Variants of an antibody Fv against a Treponema VanZ-like protein

A lysine, long and positively charged, stands just ahead of a proline-rich, largely nonpolar stretch of the target, a VanZ-like domain-containing protein from Treponema. That stretch and a second segment, where a helix runs into a loop, form most of the site considered here.

Target sequence: MISEKFVTYSMRCMSIGIAVAIFLLSAQSKLPIPPSISFPGLDKLLHACAFSGLAFALSFWFSADAWSAKPLKYAMFVCCIAACYGVSDEIHQIFVPGRDASIYDWFADCTGAVLAVTFRVGLMKFRSR

Starting Fv: VH: QVQLVQSGAEVKKPGASVKVSCKASGYTSINYQINWVRQAPGQGLEWMGWIVNLPGLTDYAQKVQGRVTMTADTSTSTAYMDLRSLRSDDTAVYYCARLRSYGGYSIMDVWGQGTTVTVSS VL: DIVMTQTPLSLSVTPGQPASISCKSSQSLLYYGYPGLLYWYLQKPGQPPQLLIYEGIMRFSGVPDRFSGSGSGTDFTLKISRVEAEDVGIYYCMQDKELPPTFGQGTKVEIK

Predicted structure:
């Protein structure tokens, strides 16, 4: 139905868009959070969701054949890229007043990335059947 | 638990300076922002400024701009407020309070016990 | 600077009865269309301030549910549904929309 090239290009563009969105949101001293959805752990959830999206989109920079042949290798590559971006994001937040840098935010980033690559591997296994 | 412990009370003459310390313990964050707020006797709260310990950023209230210097020593987890050219209207209890992220918002949730500074001739 | 005006400045309440404190700002505290960057603090006698409400309406962790915040923009209210002896002290509102952060004059709450 939808071409493999279209999906690949769309996801690659989305990975750049998500990375830019993360940077712009991290540059803000106060986030645009509706009070109705705010709770103590929201920061961690947002980190995990954003980095899940980032890692899933990044996974499309490697071909379906690469993922089928060596799923663990490319899972490690994508998680490493996301983890490095997460470190840069925490360093960026040191310079933003009202934001604090936390290793627990980075743990949430990594958790989100792991969930995304696990889902990607599961999709490849499902489609190969 | 995070605690902020401040230095003891001080009595100063007009024109002198005072340096109040605020030692943080129980922190898990790489950086933290300390706000300084004072309260004159029988009066309300007045913000004086803030410092981020790393990389050492500060911003001061206009009323005390030029007389105040806020510093931090990351090795001892201690923030300092140095107020110079003291006047009688600087007599107050000086508080430090941390600012942190909570639920996507910034809050001052932990306050020091306060340091009484008395300026009398 | 944003001026924060509290009313009343003093309040005597019979134990178990409700209390209400108003805080008005000189400028809108709306942030992305949400109620506002407003905080409520309680300063009990001989203690530093403690946070009760953030963002106008959100109760901080460990604060009893008899405390509630409401309002939007320029008009905010702190309500105590049943005042207890431990609630005695001075209540302050604070805005953090613009530097410098500014406080209301305080409302002293005491028991009759």
């Amino acid at each position: 139905m939808i071409s493999e090239k279209f999906v690949t290009y769309s996801m690659r563009c989305m990975s750049i868009g998500i990375a830019v969105a993360i940077f712009l949101l991290s540059a803000q001293s106060k986030l645009p959070i509706p009070p109705s959805i705010s709770f103590p752990g929201l920061d961690k959830l947002l980190h995990a969701c954003a980095f899940s999206g980032l890692a899933f989109a990044l996974s499309f920079w490697f071909s379906a054949d690469a993922w089928s042949a060596k799923p663990l290798k490319y899972a490690m590559f994508v998680c490493c890229i996301a983890a490095c971006y997460g470190v840069s994001d925490e360093i960026h937040q040191i310079f933003v007043p009202g934001r604090d840098a936390s290793i627990y935010d980075w743990f949430a980033d990594c958790t989100g990335a792991v969930l995304a690559v696990t889902f990607r591997v599961g999709l490849m296994k499902f489609r190969s059947r | 638990q995070v605690q902020l412990v401040q230095s003891g009370a001080e009595v100063k003459k007009p024109g002198a300076s005072v340096k109040v310390s605020c030692k943080a313990s129980g922190y898990t964050s790489i950086n933290y922002q300390i706000n300084w707020v004072r309260q004159a006797p029988g009066q309300g709260l007045e913000w004086m400024g803030w410092i981020v310990n790393l990389p050492g950023l500060t911003d001061y209230a206009q009323k005390v701009q030029g007389r105040v210097t806020m510093t931090a020593d990351t090795s001892t987890s201690t923030a300092y407020m140095d107020l110079r050219s003291l006047r009688s209207d600087d007599t107050a209890v000086y508080y430090c309070a941390r600012l942190r992220s909570y639920g996507g918002y910034s809050i001052m949730d932990v306050w020091g016990q306060g340091t009484t500074v008395t300026v009398s001739s | 600077d944003i001026v924060m005006t509290q009313t009343p400045l003093s309040l005597s309440v019979t134990p178990g009865q409700p209390a209400s404190i108003s805080c008005k700002s000189s400028q809108s505290l709306l942030y992305y269309g949400y109620p506002g960057l407003l905080y409520w603090y309680l300063q009990k006698p001989g203690q530093p301030p403690q946070l009760l409400i953030y963002e106008g309406i959100m109760r901080f962790s460990g604060v009893p549910d008899r405390f509630s915040g409401s309002g939007s923009g320029t008009d905010f209210t702190l309500k105590i549904s049943r005042v207890e002896a431990e609630d005695v002290g001075i209540y302050y509102c604070m805005q953090d929309k613009e530097l410098p952060p500014t406080f209301g004059q305080g409302t002293k709450v005491e028991i009759k």

All structures and binding effects described here are computed predictions, and none has been measured. Binder residues are marked heavy or light, and numbering runs sequentially along each chain instead of following an antibody scheme. Each mutant is made from the current lead and compared with it. The first lead is the starting Fv, which has no reliable placement on the target and therefore no assignable contacts.

Mutant 1. Heavy N31M in CDR-H1 is combined with light Y32H and Y34M in CDR-L1, replacing a small amide and two tyrosines. Predicted affinity falls. The mutant has no dependable pose either, so the loss cannot be traced to a particular side chain.

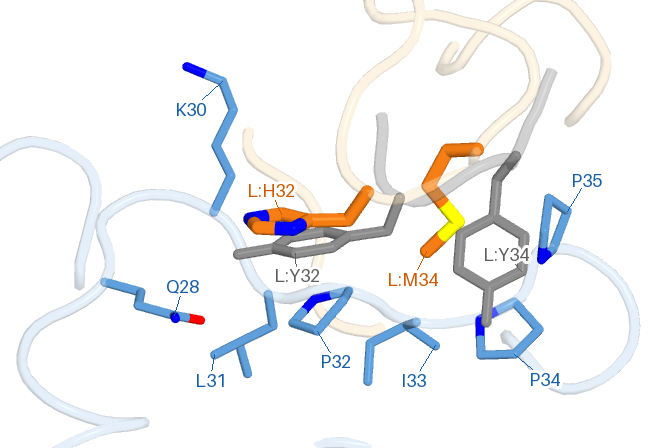
Light Y34M and Y32H beside target Q28 and K30 to P35, with old side chains in gray, new ones in orange and target residues in blue. Throughout, dashed lines are the polar contacts of just the one model drawn; the discussion ignores those that don't recur across predictions.

Mutant 2. Heavy N31F alone exchanges the same polar amide for an aromatic ring. The modelled interface deteriorates. Added bulk or lost hydrogen-bonding capacity may be responsible, but no trustworthy contacts are available to decide.

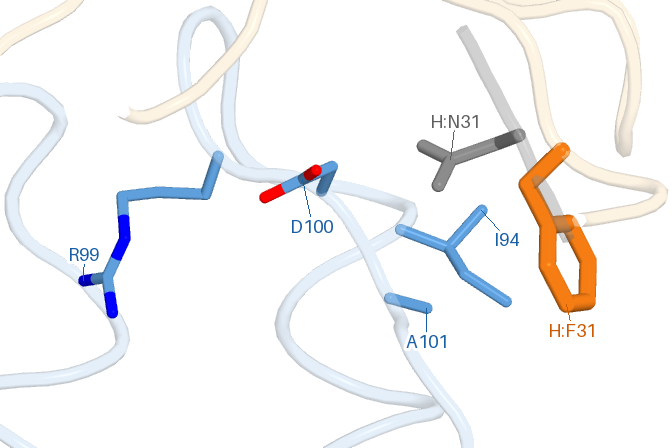
Heavy N31F with target I94, R99, D100 and A101.

Mutant 3. In CDR-L2, light M58Y puts a rigid phenol in place of a flexible methionine. Predicted affinity falls, and the pose remains too uncertain to show why.

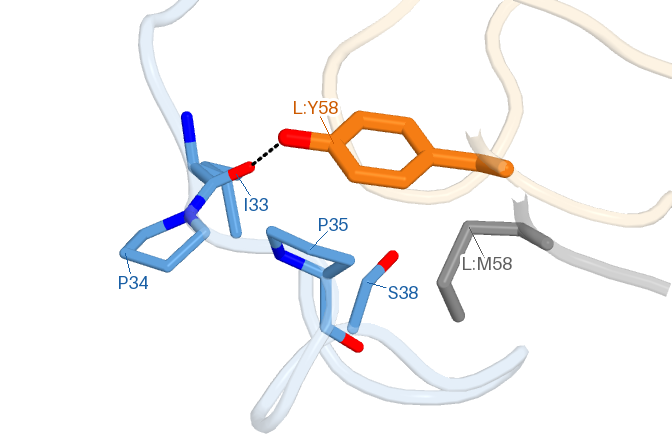
Light M58Y near target I33, P34, P35 and S38.

Mutant 4. Heavy I30Y, W50I and S106E add a ring to CDR-H1, remove one from CDR-H2 and bring a negative charge into CDR-H3. With all three loops altered, the modelled interface deteriorates. The individual effects cannot be separated.

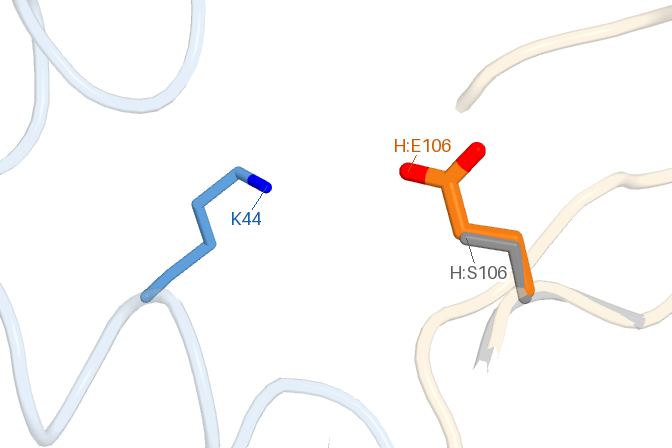
Heavy S106E and target K44, with the old binder superimposed on the new pose.

Mutant 5. Heavy S29Y keeps a hydroxyl in CDR-H1 but carries it on a much larger side chain. The result is a fall in predicted affinity, with no settled binding mode to explain it.

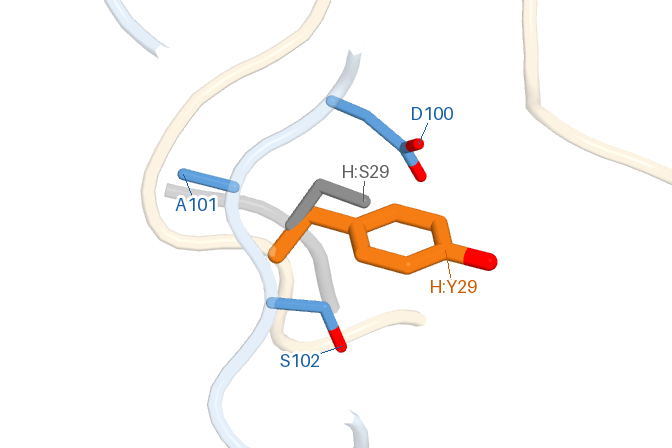
Heavy S29Y beside target D100, A101 and S102.

Mutant 6. Heavy G104Y replaces a CDR-H3 glycine with tyrosine. The modelled interface deteriorates. Glycine fits tight spaces and allows unusual backbone angles, either of which could matter here, although this is an inference from chemistry alone.

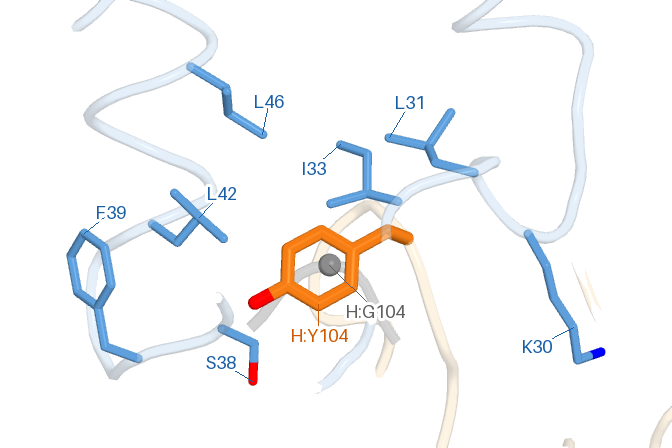
Heavy G104Y among target K30, L31, I33, S38, F39, L42 and L46.

Mutant 7. Heavy L54Y and G103R enlarge residues in CDR-H2 and CDR-H3, while light Y32H shrinks a ring in CDR-L1. Predicted affinity falls for the set. Its placement is unresolved, leaving the cause open.

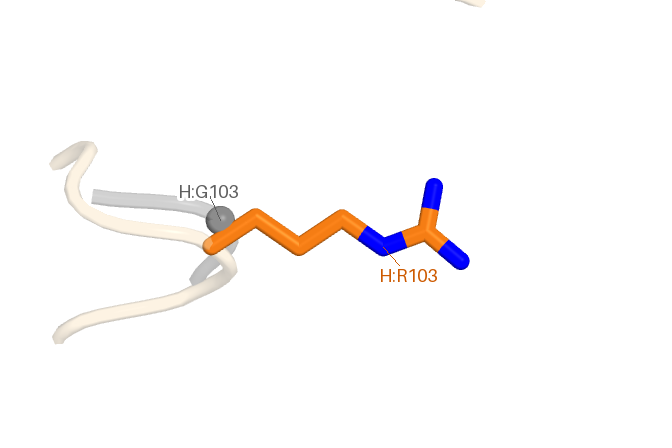
Heavy G103R, with the old binder laid onto the new pose and no target residue near enough to draw.

Mutant 8. Heavy N31D and light Y34K introduce opposite charges, and light Y31F removes a hydroxyl. Together they make the modelled interface deteriorate. Without a credible pose, the result says little about any one of them.

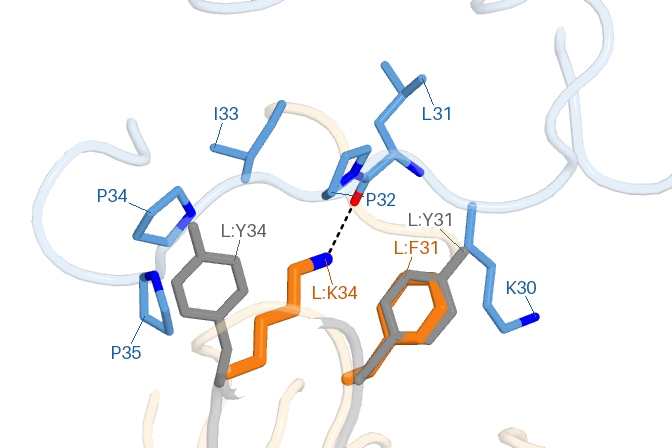
Light Y34K and Y31F along target K30 to P35.

Mutant 9. Heavy P55I removes a backbone constraint from CDR-H2, heavy Y105V shortens a CDR-H3 side chain, and light D96W trades a CDR-L3 carboxylate for an indole. Predicted affinity falls, with no interpretable contacts. The starting Fv remains the current lead.

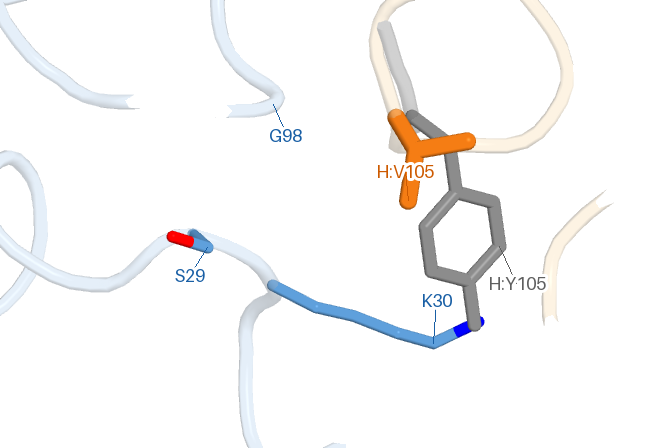
Heavy Y105V with target S29, K30 and G98, the old binder overlaid on the new pose.

Mutant 10. Heavy V52L lengthens an aliphatic side chain, heavy Y105F removes a hydroxyl, and light Y31H substitutes a smaller polar ring, all at positions with no assigned partners. Predicted affinity rises sharply, and the Fv now takes a well-defined pose. Heavy L52 rests against target F95 and P97, and heavy F105 lies on target I33, P35 and S38. Light H31 contacts target K30 and L31 and hydrogen-bonds to their backbone. A better match of nonpolar surfaces, together with backbone recognition by histidine, plausibly explains the gain, though no mutation can take individual credit. All three are carried forward.

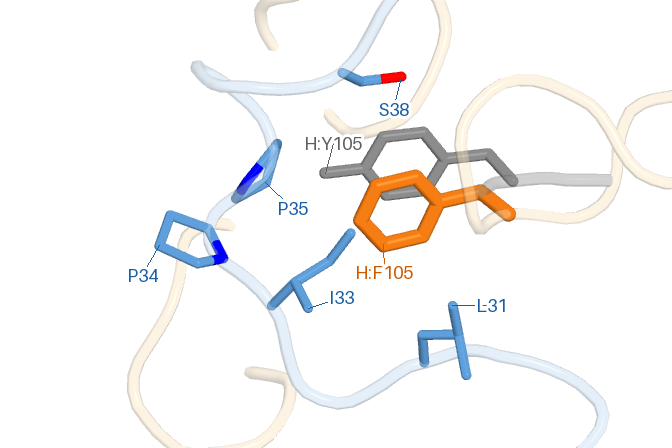
Heavy Y105F with target L31, I33, P34, P35 and S38.

Mutant 11. Heavy L99K and R100I accompany light H31Q. In the current lead, heavy L99 sits against target G98, heavy R100 grazes target G98 and D100, and light H31 holds the backbone of target K30 and L31. The modelled interface deteriorates. Heavy K99 and I100 make only marginal contact, and light Q31 merely brushes target K30. Light D96 also loses target K30, and light Y54 loses target S38. New hydrogen bonds from heavy S29 to target D100 and from heavy S101 to target G98 apparently fail to offset the looser light-chain contacts. The mutations are dropped.

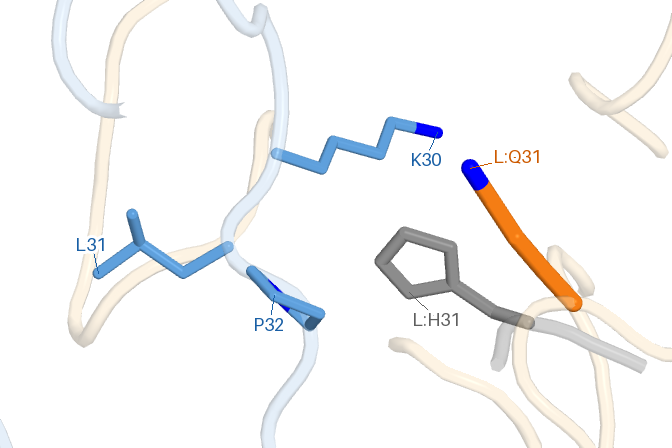
Light H31Q beside target K30, L31 and P32.

Mutant 12. Heavy N31D, L99T and R100T are made together. Heavy N31 touches target I94 and D100 and hydrogen-bonds to the backbone of target R99 and A101; heavy L99 meets target G98, and heavy R100 skims target G98 and D100. Predicted affinity rises, making this the current lead. Heavy T100 hydrogen-bonds to target D100, while heavy T99 hardly reaches target G98. Heavy D31 lies against target I94, D100 and A101, keeping only the backbone bond to A101. Elsewhere, heavy S106 gains contact with target G98, but heavy S101 and S106 lose bonds to the target backbone and heavy Y102 leaves target P40. A short, well-placed hydroxyl may serve target D100 better than a loosely held arginine, although that mutation is not tested alone.

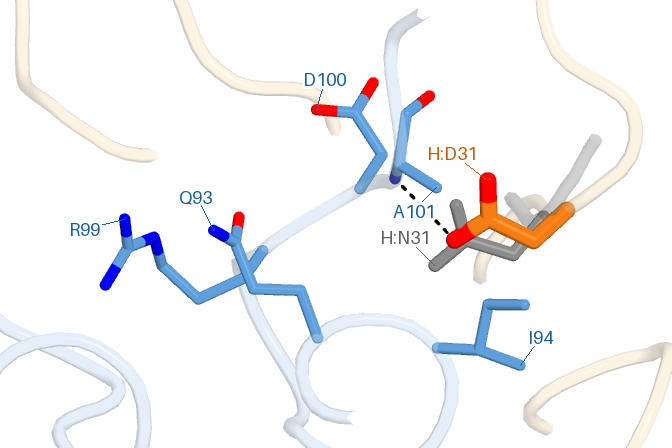
Heavy N31D with target Q93, I94, R99, D100 and A101.

Mutant 13. Light H31Y restores the starting tyrosine, alongside light Y34L and E55M. Beforehand, light H31 bonds to the backbone of target K30 and L31, light Y34 covers target P32 to P35, and light E55 touches target P35. The modelled interface deteriorates severely. Light Y31 keeps the bond to target K30 but not to L31, light L34 no longer reaches target P35, and light M55 still does. Heavy G104 loses its bond to target D43, and light Y54 and I57 part from target S38 and S36, although heavy S106 regains a bond to target S29. Poorer coverage of the proline-rich stretch is a likely cause, and the current lead is retained.

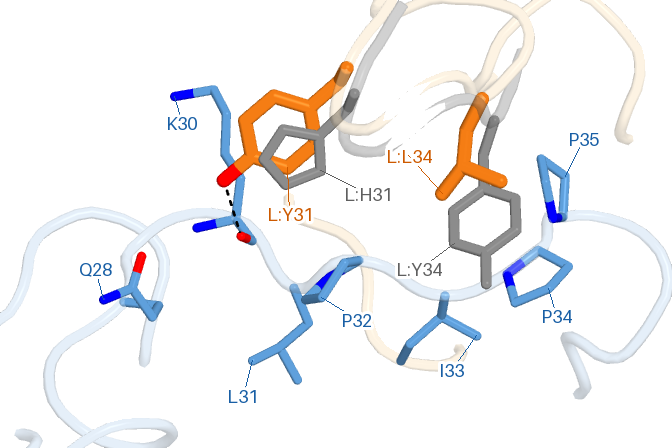
Light Y34L and H31Y along target Q28 and K30 to P35.

Mutant 14. Heavy G104E adds an acidic side chain to a residue whose backbone hydrogen-bonds to target D43. Predicted affinity falls steeply, and the Fv can no longer be placed reliably. Repulsion from target D43 may contribute, but neutral tyrosine is also unfavorable here in mutant 6. Limited room or a need for glycine's backbone freedom would fit both results.

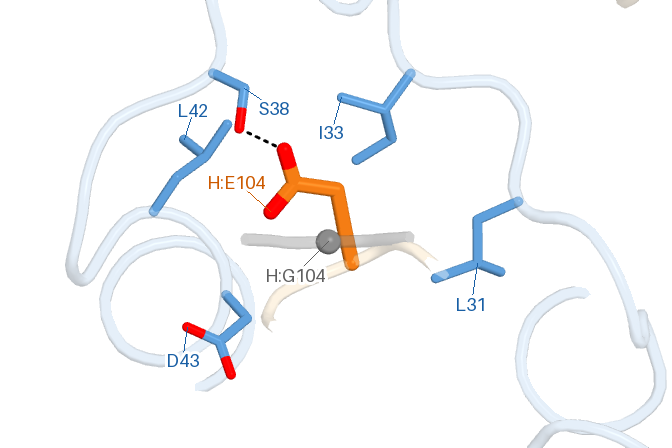
Heavy G104E among target L31, I33, S38, L42 and D43.

Mutant 15. Heavy D31I and G104S are joined by light E55Y. The outgoing residues contact, respectively, target I94, D100 and A101, target D43, and target P35. A large fall in predicted affinity follows, and the pose becomes uncertain, so new contacts cannot be assigned. The result is consistent with a need for glycine at heavy 104, though either accompanying mutation could also be responsible.

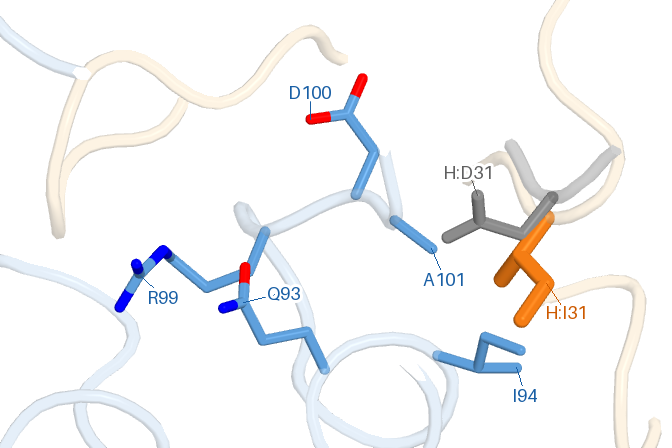
Heavy D31I with target Q93, I94, R99, D100 and A101, the mutant overlaid on the earlier design's pose.

Mutant 16. Light L37N replaces a CDR-L1 leucine that leans on target K30 with an amide of similar size. The modelled interface improves greatly. Light N37 hydrogen-bonds to target K30, as light Y39 now does too. Heavy F105 gains contact with that lysine, and heavy G104 forms a backbone-to-backbone bond with target L31. In exchange, light H31 loses its bond to the target K30 backbone, heavy S106 leaves target G98, and light P35 leaves target P35. Leucine offers nothing to a lysine's charged tip, so the gain probably comes from supplying an oxygen acceptor and letting nearby residues settle around it. This mutant becomes the current lead.

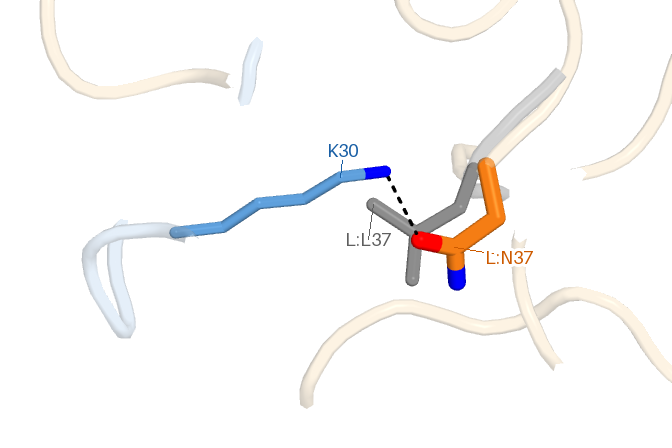
Light L37N beside target K30.

Mutant 17. Heavy D31V puts a branched nonpolar side chain where aspartate touches target I94, D100 and A101 and bonds to the A101 backbone. Predicted affinity falls. Heavy V31 retains only the contact with target I94, and a new bond from the heavy S101 backbone to target D100 does not compensate. The exposed target backbone seems to favor a polar partner, in keeping with the mutants carrying methionine, phenylalanine or isoleucine here. The valine is not kept.

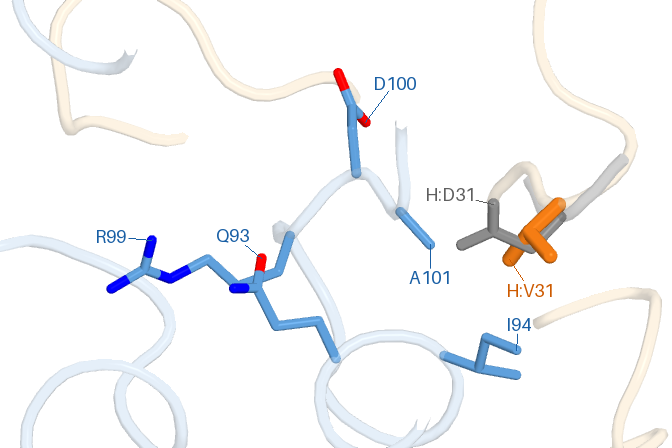
Heavy D31V with target Q93, I94, R99, D100 and A101.

The best design overall is mutant 16, whose predicted affinity is far above that of the start and whose interface is modelled with confidence. It carries heavy N31D, V52L, L99T, R100T and Y105F, with light Y31H and L37N.

Final Fv: VH: QVQLVQSGAEVKKPGASVKVSCKASGYTSIDYQINWVRQAPGQGLEWMGWILNLPGLTDYAQKVQGRVTMTADTSTSTAYMDLRSLRSDDTAVYYCARTTSYGGFSIMDVWGQGTTVTVSS VL: DIVMTQTPLSLSVTPGQPASISCKSSQSLLHYGYPGNLYWYLQKPGQPPQLLIYEGIMRFSGVPDRFSGSGSGTDFTLKISRVEAEDVGIYYCMQDKELPPTFGQGTKVEIK

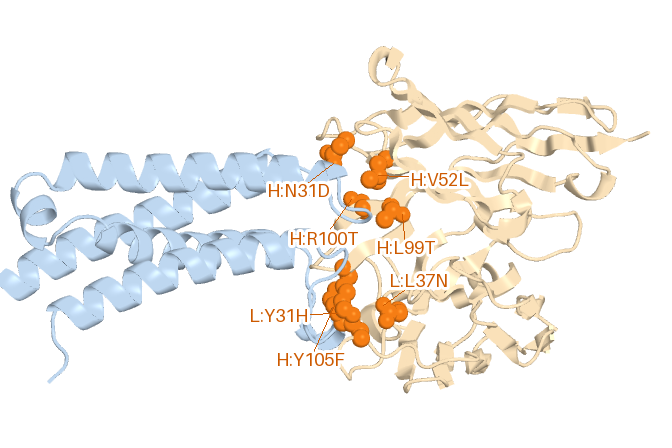
The whole final complex, with the target in pale blue, the binder in pale orange and side chains that differ from the start as orange spheres.

The predictions favor a binder that surrounds target K30 with polar and acidic groups. Light N37 and Y39 provide hydrogen bonds, and light E55 and D96 provide salt bridges. Asparagine at light 37 has the clearest support, being the only gain isolated by a single mutation. Next to this cluster, histidine at light 31 reaches the backbone of target L31, a bond that neither glutamine nor tyrosine keeps in the mutants examined.

The target's nonpolar surfaces are best matched by rings and aliphatic side chains. Heavy F105 and light Y34, I57 and M58 cover the region around target P35, while heavy W50, L52, L54 and P55 cover target I94, F95 and P97. Around target D100 and A101, the models prefer short polar residues, namely heavy S29, D31 and T100. Several of these preferences rest on grouped mutations or final contacts and are correspondingly less certain.

The predictions also favor keeping glycine at heavy 104, whose backbone bonds to target L31 and D43. They argue against adding a side chain there, placing a hydrophobic residue at heavy 31, introducing tyrosine at heavy 29 or light 58, or facing the target lysine with leucine at light 37.